# Mutating a nanobody against GlcG

The nanobody covered a patch of GlcG, a protein from Pseudomonadota, where an acidic N-terminal helix lay beside the end of the C-terminal helix and a few hydrophobic strand residues.

GlcG sequence: MTDDDVKAMAAAAEAHAREHHWNVTIAIVDDGGHLLHLHRLEGAGASTAEMATGKARTAVLGRRETKVYEDTIKQGRTAFLSAPLTAMLEGGVPIFVGADIVGAVGVSGVKSEQDAQIARAGIAALGIENV

Starting nanobody: QVQLQESGGGLVQAGGSLRLSCTTSGLTFGGYRMSWFRQAPGEEREFVGAIYASGVVTDYADSVKGRFTISRDNAKNTFYLQMNSLKTEDTAVYYCAALRALVRDRSESYYYWGQGTQVTVSS

Predicted starting complex, target first:
Amino acid sequence: MTDDDVKAMAAAAEAHAREHHWNVTIAIVDDGGHLLHLHRLEGAGASTAEMATGKARTAVLGRRETKVYEDTIKQGRTAFLSAPLTAMLEGGVPIFVGADIVGAVGVSGVKSEQDAQIARAGIAALGIENV
Amino acid sequence: QVQLQESGGGLVQAGGSLRLSCTTSGLTFGGYRMSWFRQAPGEEREFVGAIYASGVVTDYADSVKGRFTISRDNAKNTFYLQMNSLKTEDTAVYYCAALRALVRDRSESYYYWGQGTQVTVSS
Repeated sequence: MTDDDVKAMAAAAEAHAREHHWNVTIAIVDDGGHLLHLHRLEGAGASTAEMATGKARTAVLGRRETKVYEDTIKQGRTAFLSAPLTAMLEGGVPIFVGADIVGAVGVSGVKSEQDAQIARAGIAALGIENV
Repeated sequence: QVQLQESGGGLVQAGGSLRLSCTTSGLTFGGYRMSWFRQAPGEEREFVGAIYASGVVTDYADSVKGRFTISRDNAKNTFYLQMNSLKTEDTAVYYCAALRALVRDRSESYYYWGQGTQVTVSS
């Protein structure tokens, strides 16, 4: 994942958030879960910085949207709370190229579905097929 | 496979405008960053600007900011470089290039290159 890829995703996610007047933090991580980009938009609460980062990291390490973990816990598998993952809340979206995980986007600050929408808007900037 | 062909080069007077086109094939996958480069005789190849499949433009070289515009027509599989307020120092062979997004190595060996089109700006 190049600097230009990260800049393109960050710009698109930010533009989407600003269009809707959603004050969020946007985090982008590499395939190891290490931070490449973090931007807390004006008006986003301070806790959103760590939340967005945690969502991105959990998405890439787990190779799943963080919504999957939220739903699993919500459906009664509370033993999953002992898993060594953080921010198991919707808003983290992994990035795949074929079968290869290359990173993730994490967003926090508005409703969880809107957080995920912003993350997907960022990834869509690259024009890849992200399944 | 990705194949690129530039067109629209030619002779133009300083202060004039010219529009280059890059026709692409093999972009059925999407996920390419399309770039324009230029090379004057005896000089190293210079980055001009880039655009993603979504239409997001990530950068322009400082030497062309405000004068050049990159755009994409996905229906025609074509990328454009609109060059306005041309200067004699814009004289070069212009290349379009494609790089797959999210590659780990960005060396020139990973670019797909066109053949180039000559732009000559006379005073």

All structures and binding changes here were predicted by computer, and none was measured. Numbering runs sequentially along each chain and follows no antibody scheme. Each round began from the best sequence so far, the working design.

## Round 1: Arg33Asn and Ser54Val

Arg33 in CDR1 formed a salt bridge with target Asp4, while Ser54 in CDR2 hydrogen-bonded to the backbone of target Ala125. With asparagine and valine in their places, the variant scored far below the starting design. It had no reliable pose. Asparagine lacks the charge and valine the hydroxyl, so either loss could have been responsible.

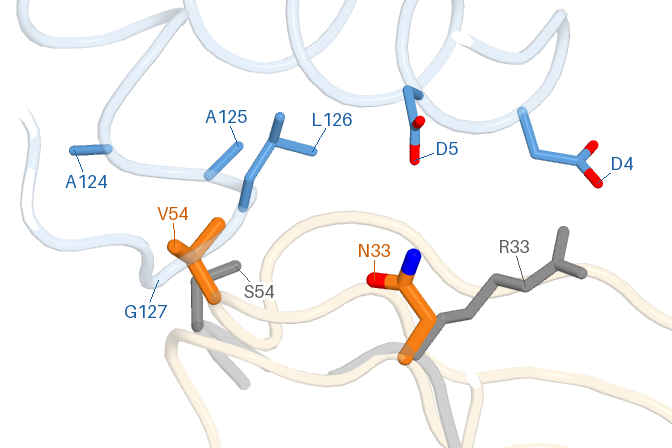
Arg33Asn and Ser54Val are laid onto the earlier pose, with old side chains gray, new ones orange and target residues, including Asp4 and Ala125, blue. In every panel, a dashed line is a polar contact in that particular model; the text follows the consensus of the predictions, so the two can differ.

## Round 2: Ser54Met

Ser54, nestled against target Ala125, was changed alone to methionine. Predicted binding was much weaker, and the binder's placement became uncertain. A small hydroxyl can satisfy exposed backbone at a helix end, whereas methionine probably added bulk without replacing that bond.

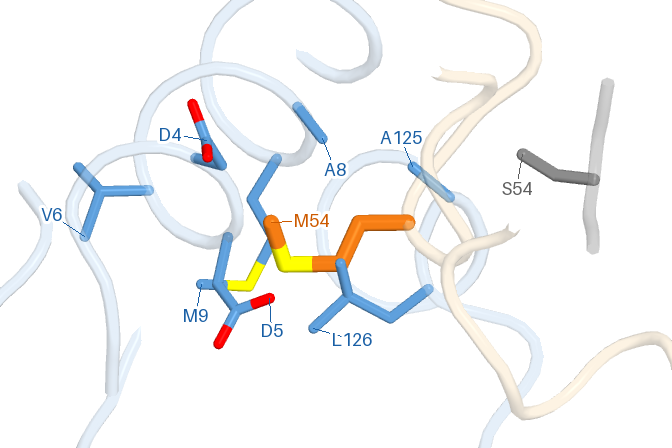
Ser54Met is overlaid on the earlier pose near target Ala8, Met9, Ala125 and Leu126.

## Round 3: Phe29Trp and Arg33Gln

In CDR1, Phe29 had no consistent target contact, and Arg33 lay against target Asp4. Substituting tryptophan and glutamine was predicted to destabilize the complex severely. No trustworthy arrangement emerged. Losing the salt bridge seemed the simplest explanation, although tryptophan might also have disturbed the loop.

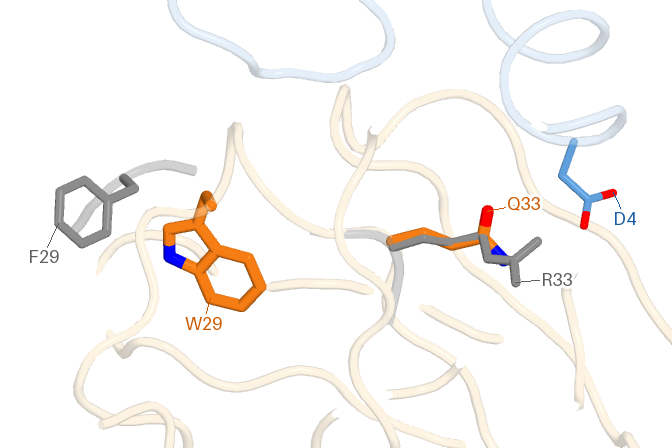
Phe29Trp and Arg33Gln are superimposed on the earlier pose, with target Asp4.

## Round 4: Ala53Thr and Leu99Arg

Ala53 in CDR2 grazed target Leu126 and Gly127, and Leu99 in CDR3 had no steady partner. The threonine and arginine variant scored above the starting sequence and became the working design.

Thr53 remained peripheral, but Arg99 hydrogen-bonded to target Thr2 and formed a salt bridge with target Asp5. Nearby, binder Tyr52 shifted its packing from target Asp4 to Asp5, binder Val56 moved from target Ala8 to Ala125, and binder Thr58 lost touch with Ala8. A positive charge beside the acidic helix plausibly helped, though neither mutation was tested alone.

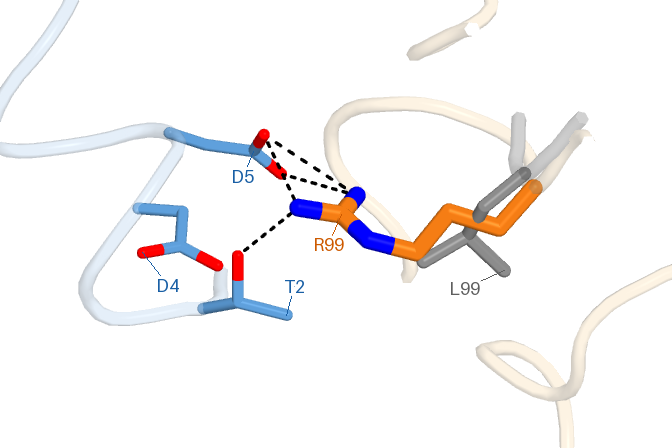
Leu99Arg is shown with target Thr2, Asp4 and Asp5.

## Round 5: Leu102Tyr

Leu102 in CDR3 sat among target Met1, Val97, Val102, Leu126 and Ile128, with its backbone hydrogen-bonded to target Asp5. Tyrosine here was predicted to be very harmful. The model could not settle on a complex, perhaps because this hydrophobic pocket could not accommodate a longer, rigid side chain with a polar tip.

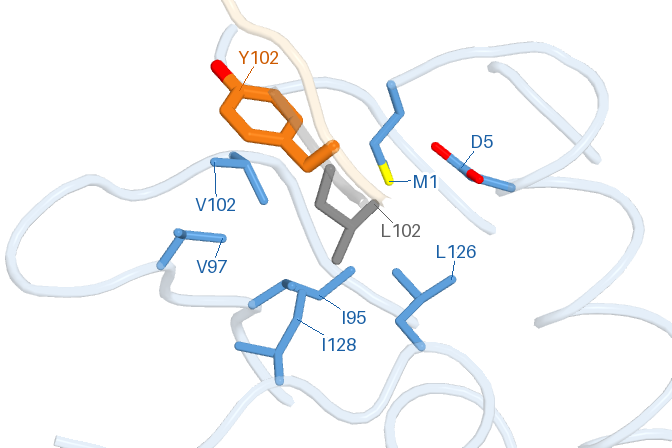
Leu102Tyr appears among target Met1, Val97, Val102, Leu126 and Ile128.

## Round 6: Tyr32Phe and Leu102Tyr

The same replacement of the pocket leucine was paired with phenylalanine at CDR1 Tyr32, which only brushed target Leu126. The pair scored far below the working design and gave no dependable pose. Leu102Tyr was enough to account for that, leaving the effect of Tyr32Phe unknown.

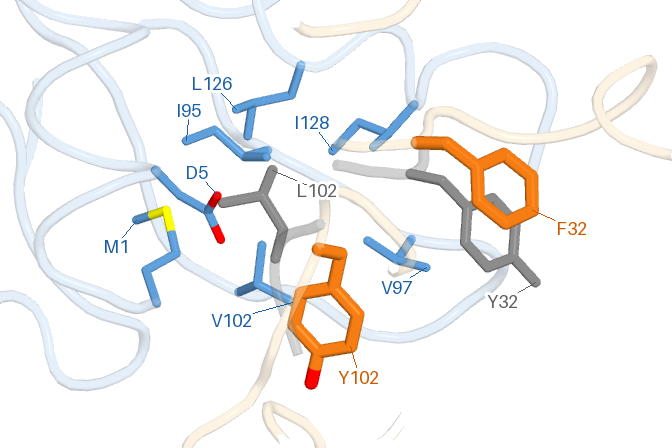
Tyr32Phe and Leu102Tyr are drawn with target residues including Asp5, Val97 and Leu126.

## Round 7: Tyr52Leu

Tyr52 in CDR2 hydrogen-bonded to target Asp5 and to the backbone of Asp4 and Asp5, while resting against target Asp5, Ala8 and Leu126. With leucine, predicted binding was far weaker. The new contacts could not be assigned, but leucine has neither hydroxyl nor ring and probably could not span the two helices as tyrosine had.

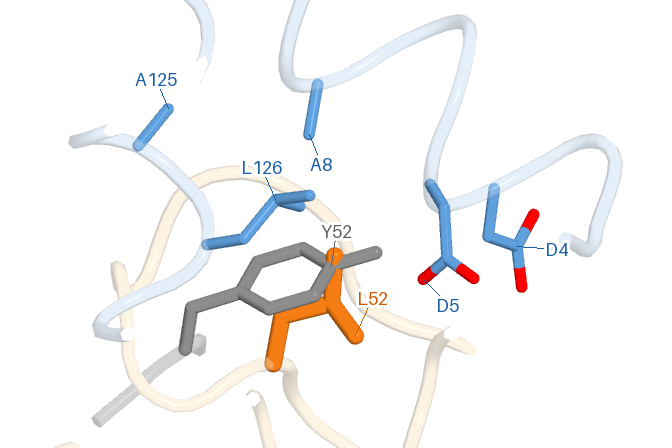
Tyr52Leu is seen beside target Asp4, Asp5, Ala8 and Leu126.

## Round 8: Gly30Ser and Tyr52Arg

Gly30 in CDR1, in light contact with target Gly127, became serine, and the helix-bridging Tyr52 became arginine. Together they were predicted to destabilize the complex greatly, and no clear binding mode remained. Arginine might seem suited to an acidic helix, but it probably could not reproduce tyrosine's fit. The serine's share could not be separated.

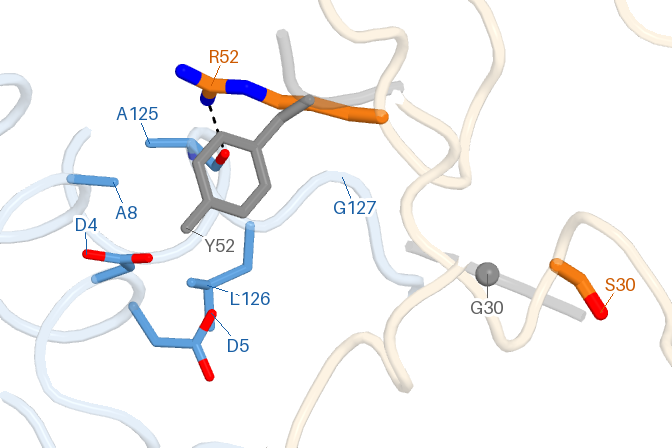
Gly30Ser and Tyr52Arg are shown with target Asp4, Asp5, Leu126 and Gly127.

## Round 9: Arg33Pro

Arg33, the partner of target Asp4, was replaced alone by proline. The variant scored far below the working design and could not be placed reliably. Proline may have distorted the backbone, but it also shared the loss of positive charge with the earlier asparagine and glutamine, which pointed to the salt bridge.

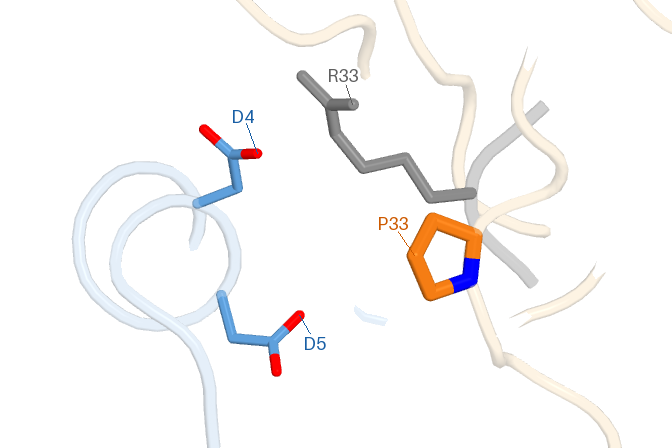
Arg33Pro appears next to target Asp4 and Asp5.

## Round 10: Gly31Gln

Gly31 in CDR1 skimmed target Leu126, Gly127 and Ile128. Glutamine made predicted binding much weaker and left the pose unresolved. Such light contacts did not explain so large an effect. There may have been no room for a side chain, or the loop may have needed glycine's backbone freedom.

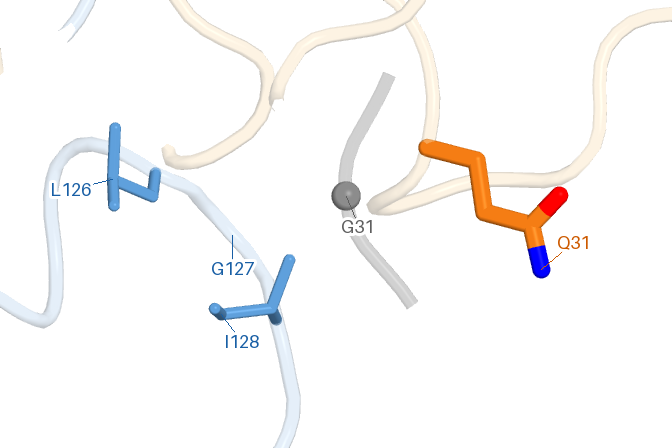
Gly31Gln is drawn alongside target Leu126, Gly127 and Ile128.

## Round 11: Phe29Thr and Arg99His

Threonine replaced Phe29, which had no lasting target contact, and histidine replaced Arg99, which bonded to target Thr2 and Asp5. The combination was predicted to be harmful. Thr29 stayed off the interface, His99 only grazed Thr2, and binder Tyr52 lost its packing against Asp5. Shorter and mostly neutral, histidine was probably a poor substitute for arginine, though Phe29Thr may have contributed.

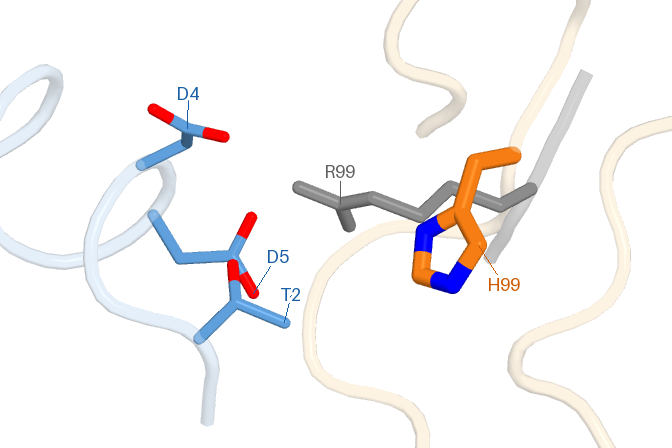
Arg99His is shown near target Thr2, Asp4 and Asp5.

## Round 12: Arg104Gly

Arg104 in CDR3 formed a salt bridge with target Asp31 and leaned on target Val102. With glycine there, predicted binding was stronger, and the mutation was carried forward.

Gly104 made only glancing contact with target Met1 and Thr2. Binder Arg99 also lost its bonds to target Thr2 and Asp5, and binder Tyr52 its packing against Asp5. The contacts therefore did not explain the gain. Glycine may have let CDR3 adopt a less strained conformation.

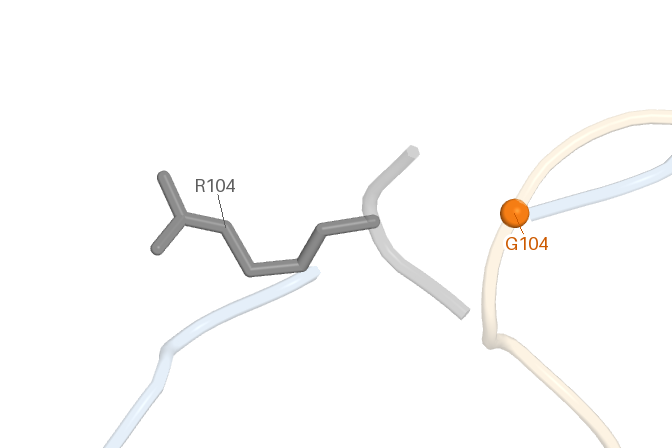
Arg104Gly is shown with the old binder laid onto the new pose and no target residue close enough to draw.

## Round 13: Val57Tyr

Val57 in CDR2 made no persistent contact with GlcG. Tyrosine was predicted to stabilize the complex and joined the working design. It lay against target Ala8 and Ala11, whose small side chains probably left a flat helical face suited to an aromatic ring. Binder Asp59 also came close to the like-charged target Asp4, apparently at a tolerable cost.

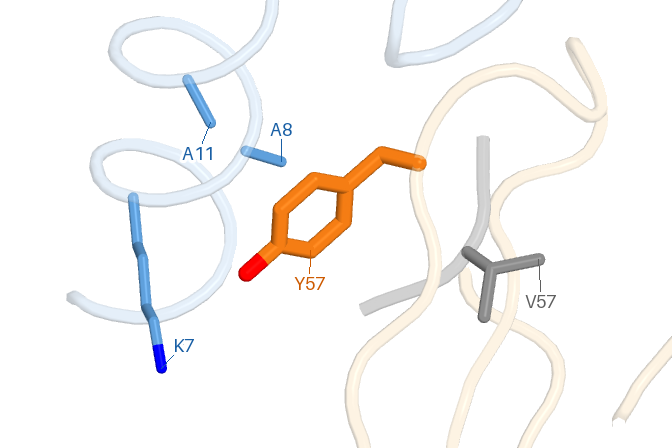
Val57Tyr appears with target Lys7, Ala8 and Ala11.

## Round 14: Arg99Ala

By now Arg99 only brushed target Thr2. Trimming it to alanine gave a variant that scored below the working design. Ala99 had no regular contact, and binder Ala101 lost its packing against target Leu126. Even without a salt bridge, arginine may have attracted the acidic helix from a distance or supported the shape of CDR3.

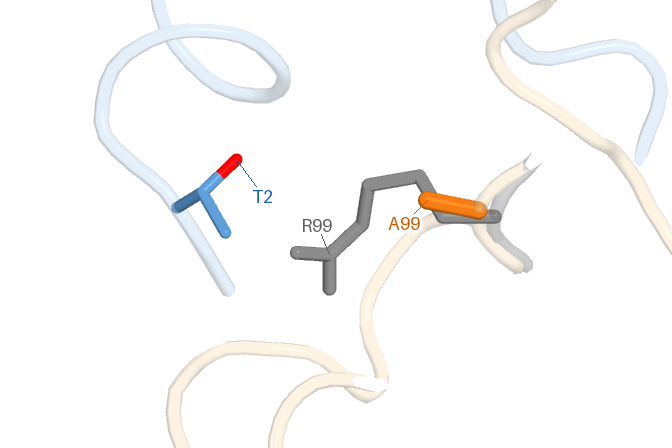
Arg99Ala is drawn with target Thr2.

## Round 15: Asp59Gly

Asp59 in CDR2 had mixed surroundings, lying near the negative target Asp4 while forming a salt bridge with target Lys7. Predicted binding was weaker with glycine. Both interactions disappeared, suggesting that the attraction had outweighed the repulsion, although added backbone flexibility could also have mattered.

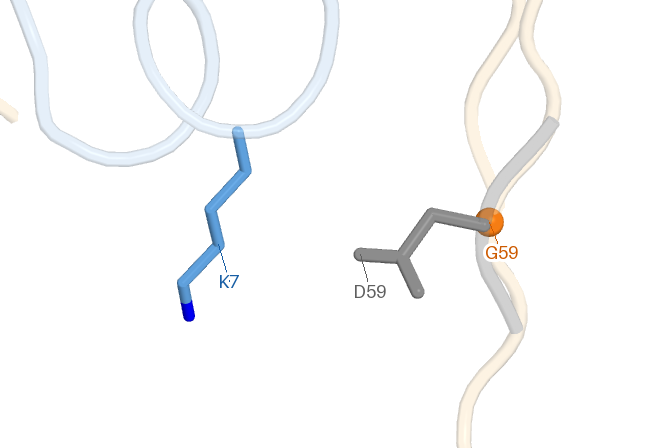
Asp59Gly is seen with target Lys7.

## Round 16: Tyr52Arg

Tyr52 still hydrogen-bonded to target Asp4 and Asp5 and rested on target Ala8 and Leu126. Arginine, this time alone, was predicted to be very harmful. No convincing pose was found. Taken with the leucine result, this suggested that neither charge nor hydrophobicity could replace a ring carrying a well-placed hydroxyl.

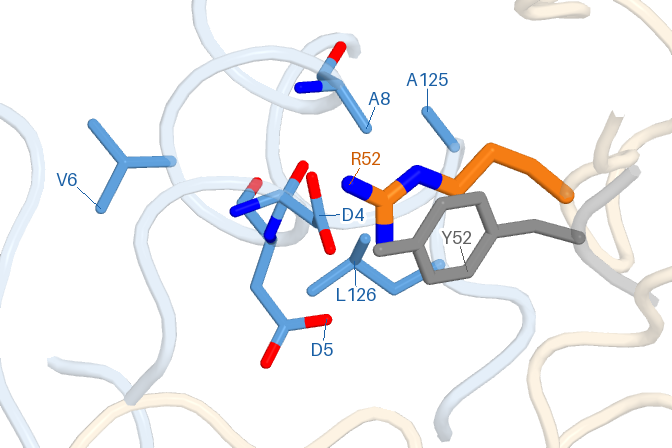
Tyr52Arg is laid onto the earlier pose beside target Asp4, Asp5, Ala8 and Leu126.

## Round 17: Tyr57Lys

Tyr57, covering target Ala8 and Ala11, was changed to lysine. The variant scored far below the working design, and its docking was uncertain. Valine had been tolerated without those contacts, so lost packing seemed an incomplete explanation. Repulsion from nearby target Lys7 may have added to it.

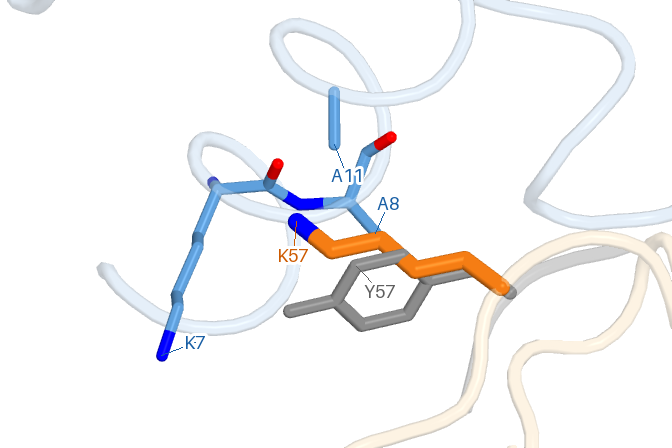
Tyr57Lys is overlaid on the earlier pose with target Lys7, Ala8 and Ala11.

## Round 18: Ser54Asn and Leu102Tyr

Asparagine replaced Ser54, which bonded to the backbone of target Ala125, and tyrosine replaced Leu102 in the hydrophobic pocket. Predicted binding was far weaker, with no well-defined complex. This matched the other variants containing Leu102Tyr, so it said little about the asparagine.

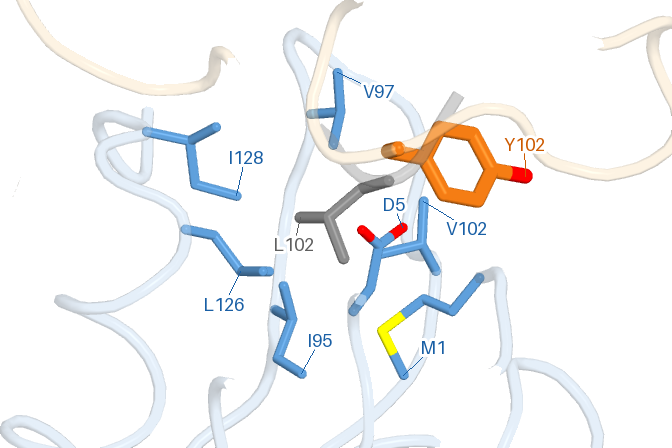
Leu102Tyr is shown amid target Met1, Ile95, Val97, Val102 and Leu126.

## What the predictions favor against GlcG

The best design came from round 13. It carried Ala53Thr, Val57Tyr, Leu99Arg and Arg104Gly, and scored far above the start with a confidently predicted interface.

Final nanobody: QVQLQESGGGLVQAGGSLRLSCTTSGLTFGGYRMSWFRQAPGEEREFVGAIYTSGVYTDYADSVKGRFTISRDNAKNTFYLQMNSLKTEDTAVYYCAARRALVGDRSESYYYWGQGTQVTVSS

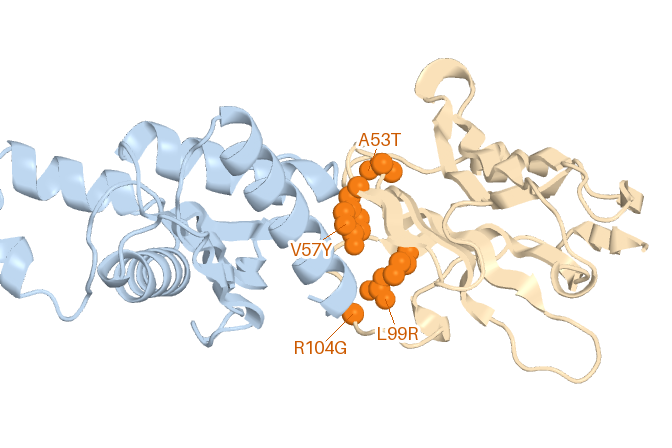
The whole final complex is shown with the target pale blue, the binder pale orange and side chains that differ from the start as orange spheres.

The predictions favored keeping the original core of the interface. Binder Arg33 supplied a positive charge for target Asp4, Tyr52 a hydrogen-bonding ring between the helices, Ser54 a small hydroxyl for the backbone of target Ala125, and Leu102 an aliphatic plug for the hydrophobic pocket.

Around that core, they favored an aromatic ring at binder position 57 over the target's alanines, an aspartate at 59 facing target Lys7, and an arginine at 99. Glycine was preferred at 31 and 104, for reasons the contacts left unclear.

They argued against extra bulk at binder positions 31, 54 and 102, lysine at 57, replacing Tyr52, and removing the charges at 33, 59 or 99.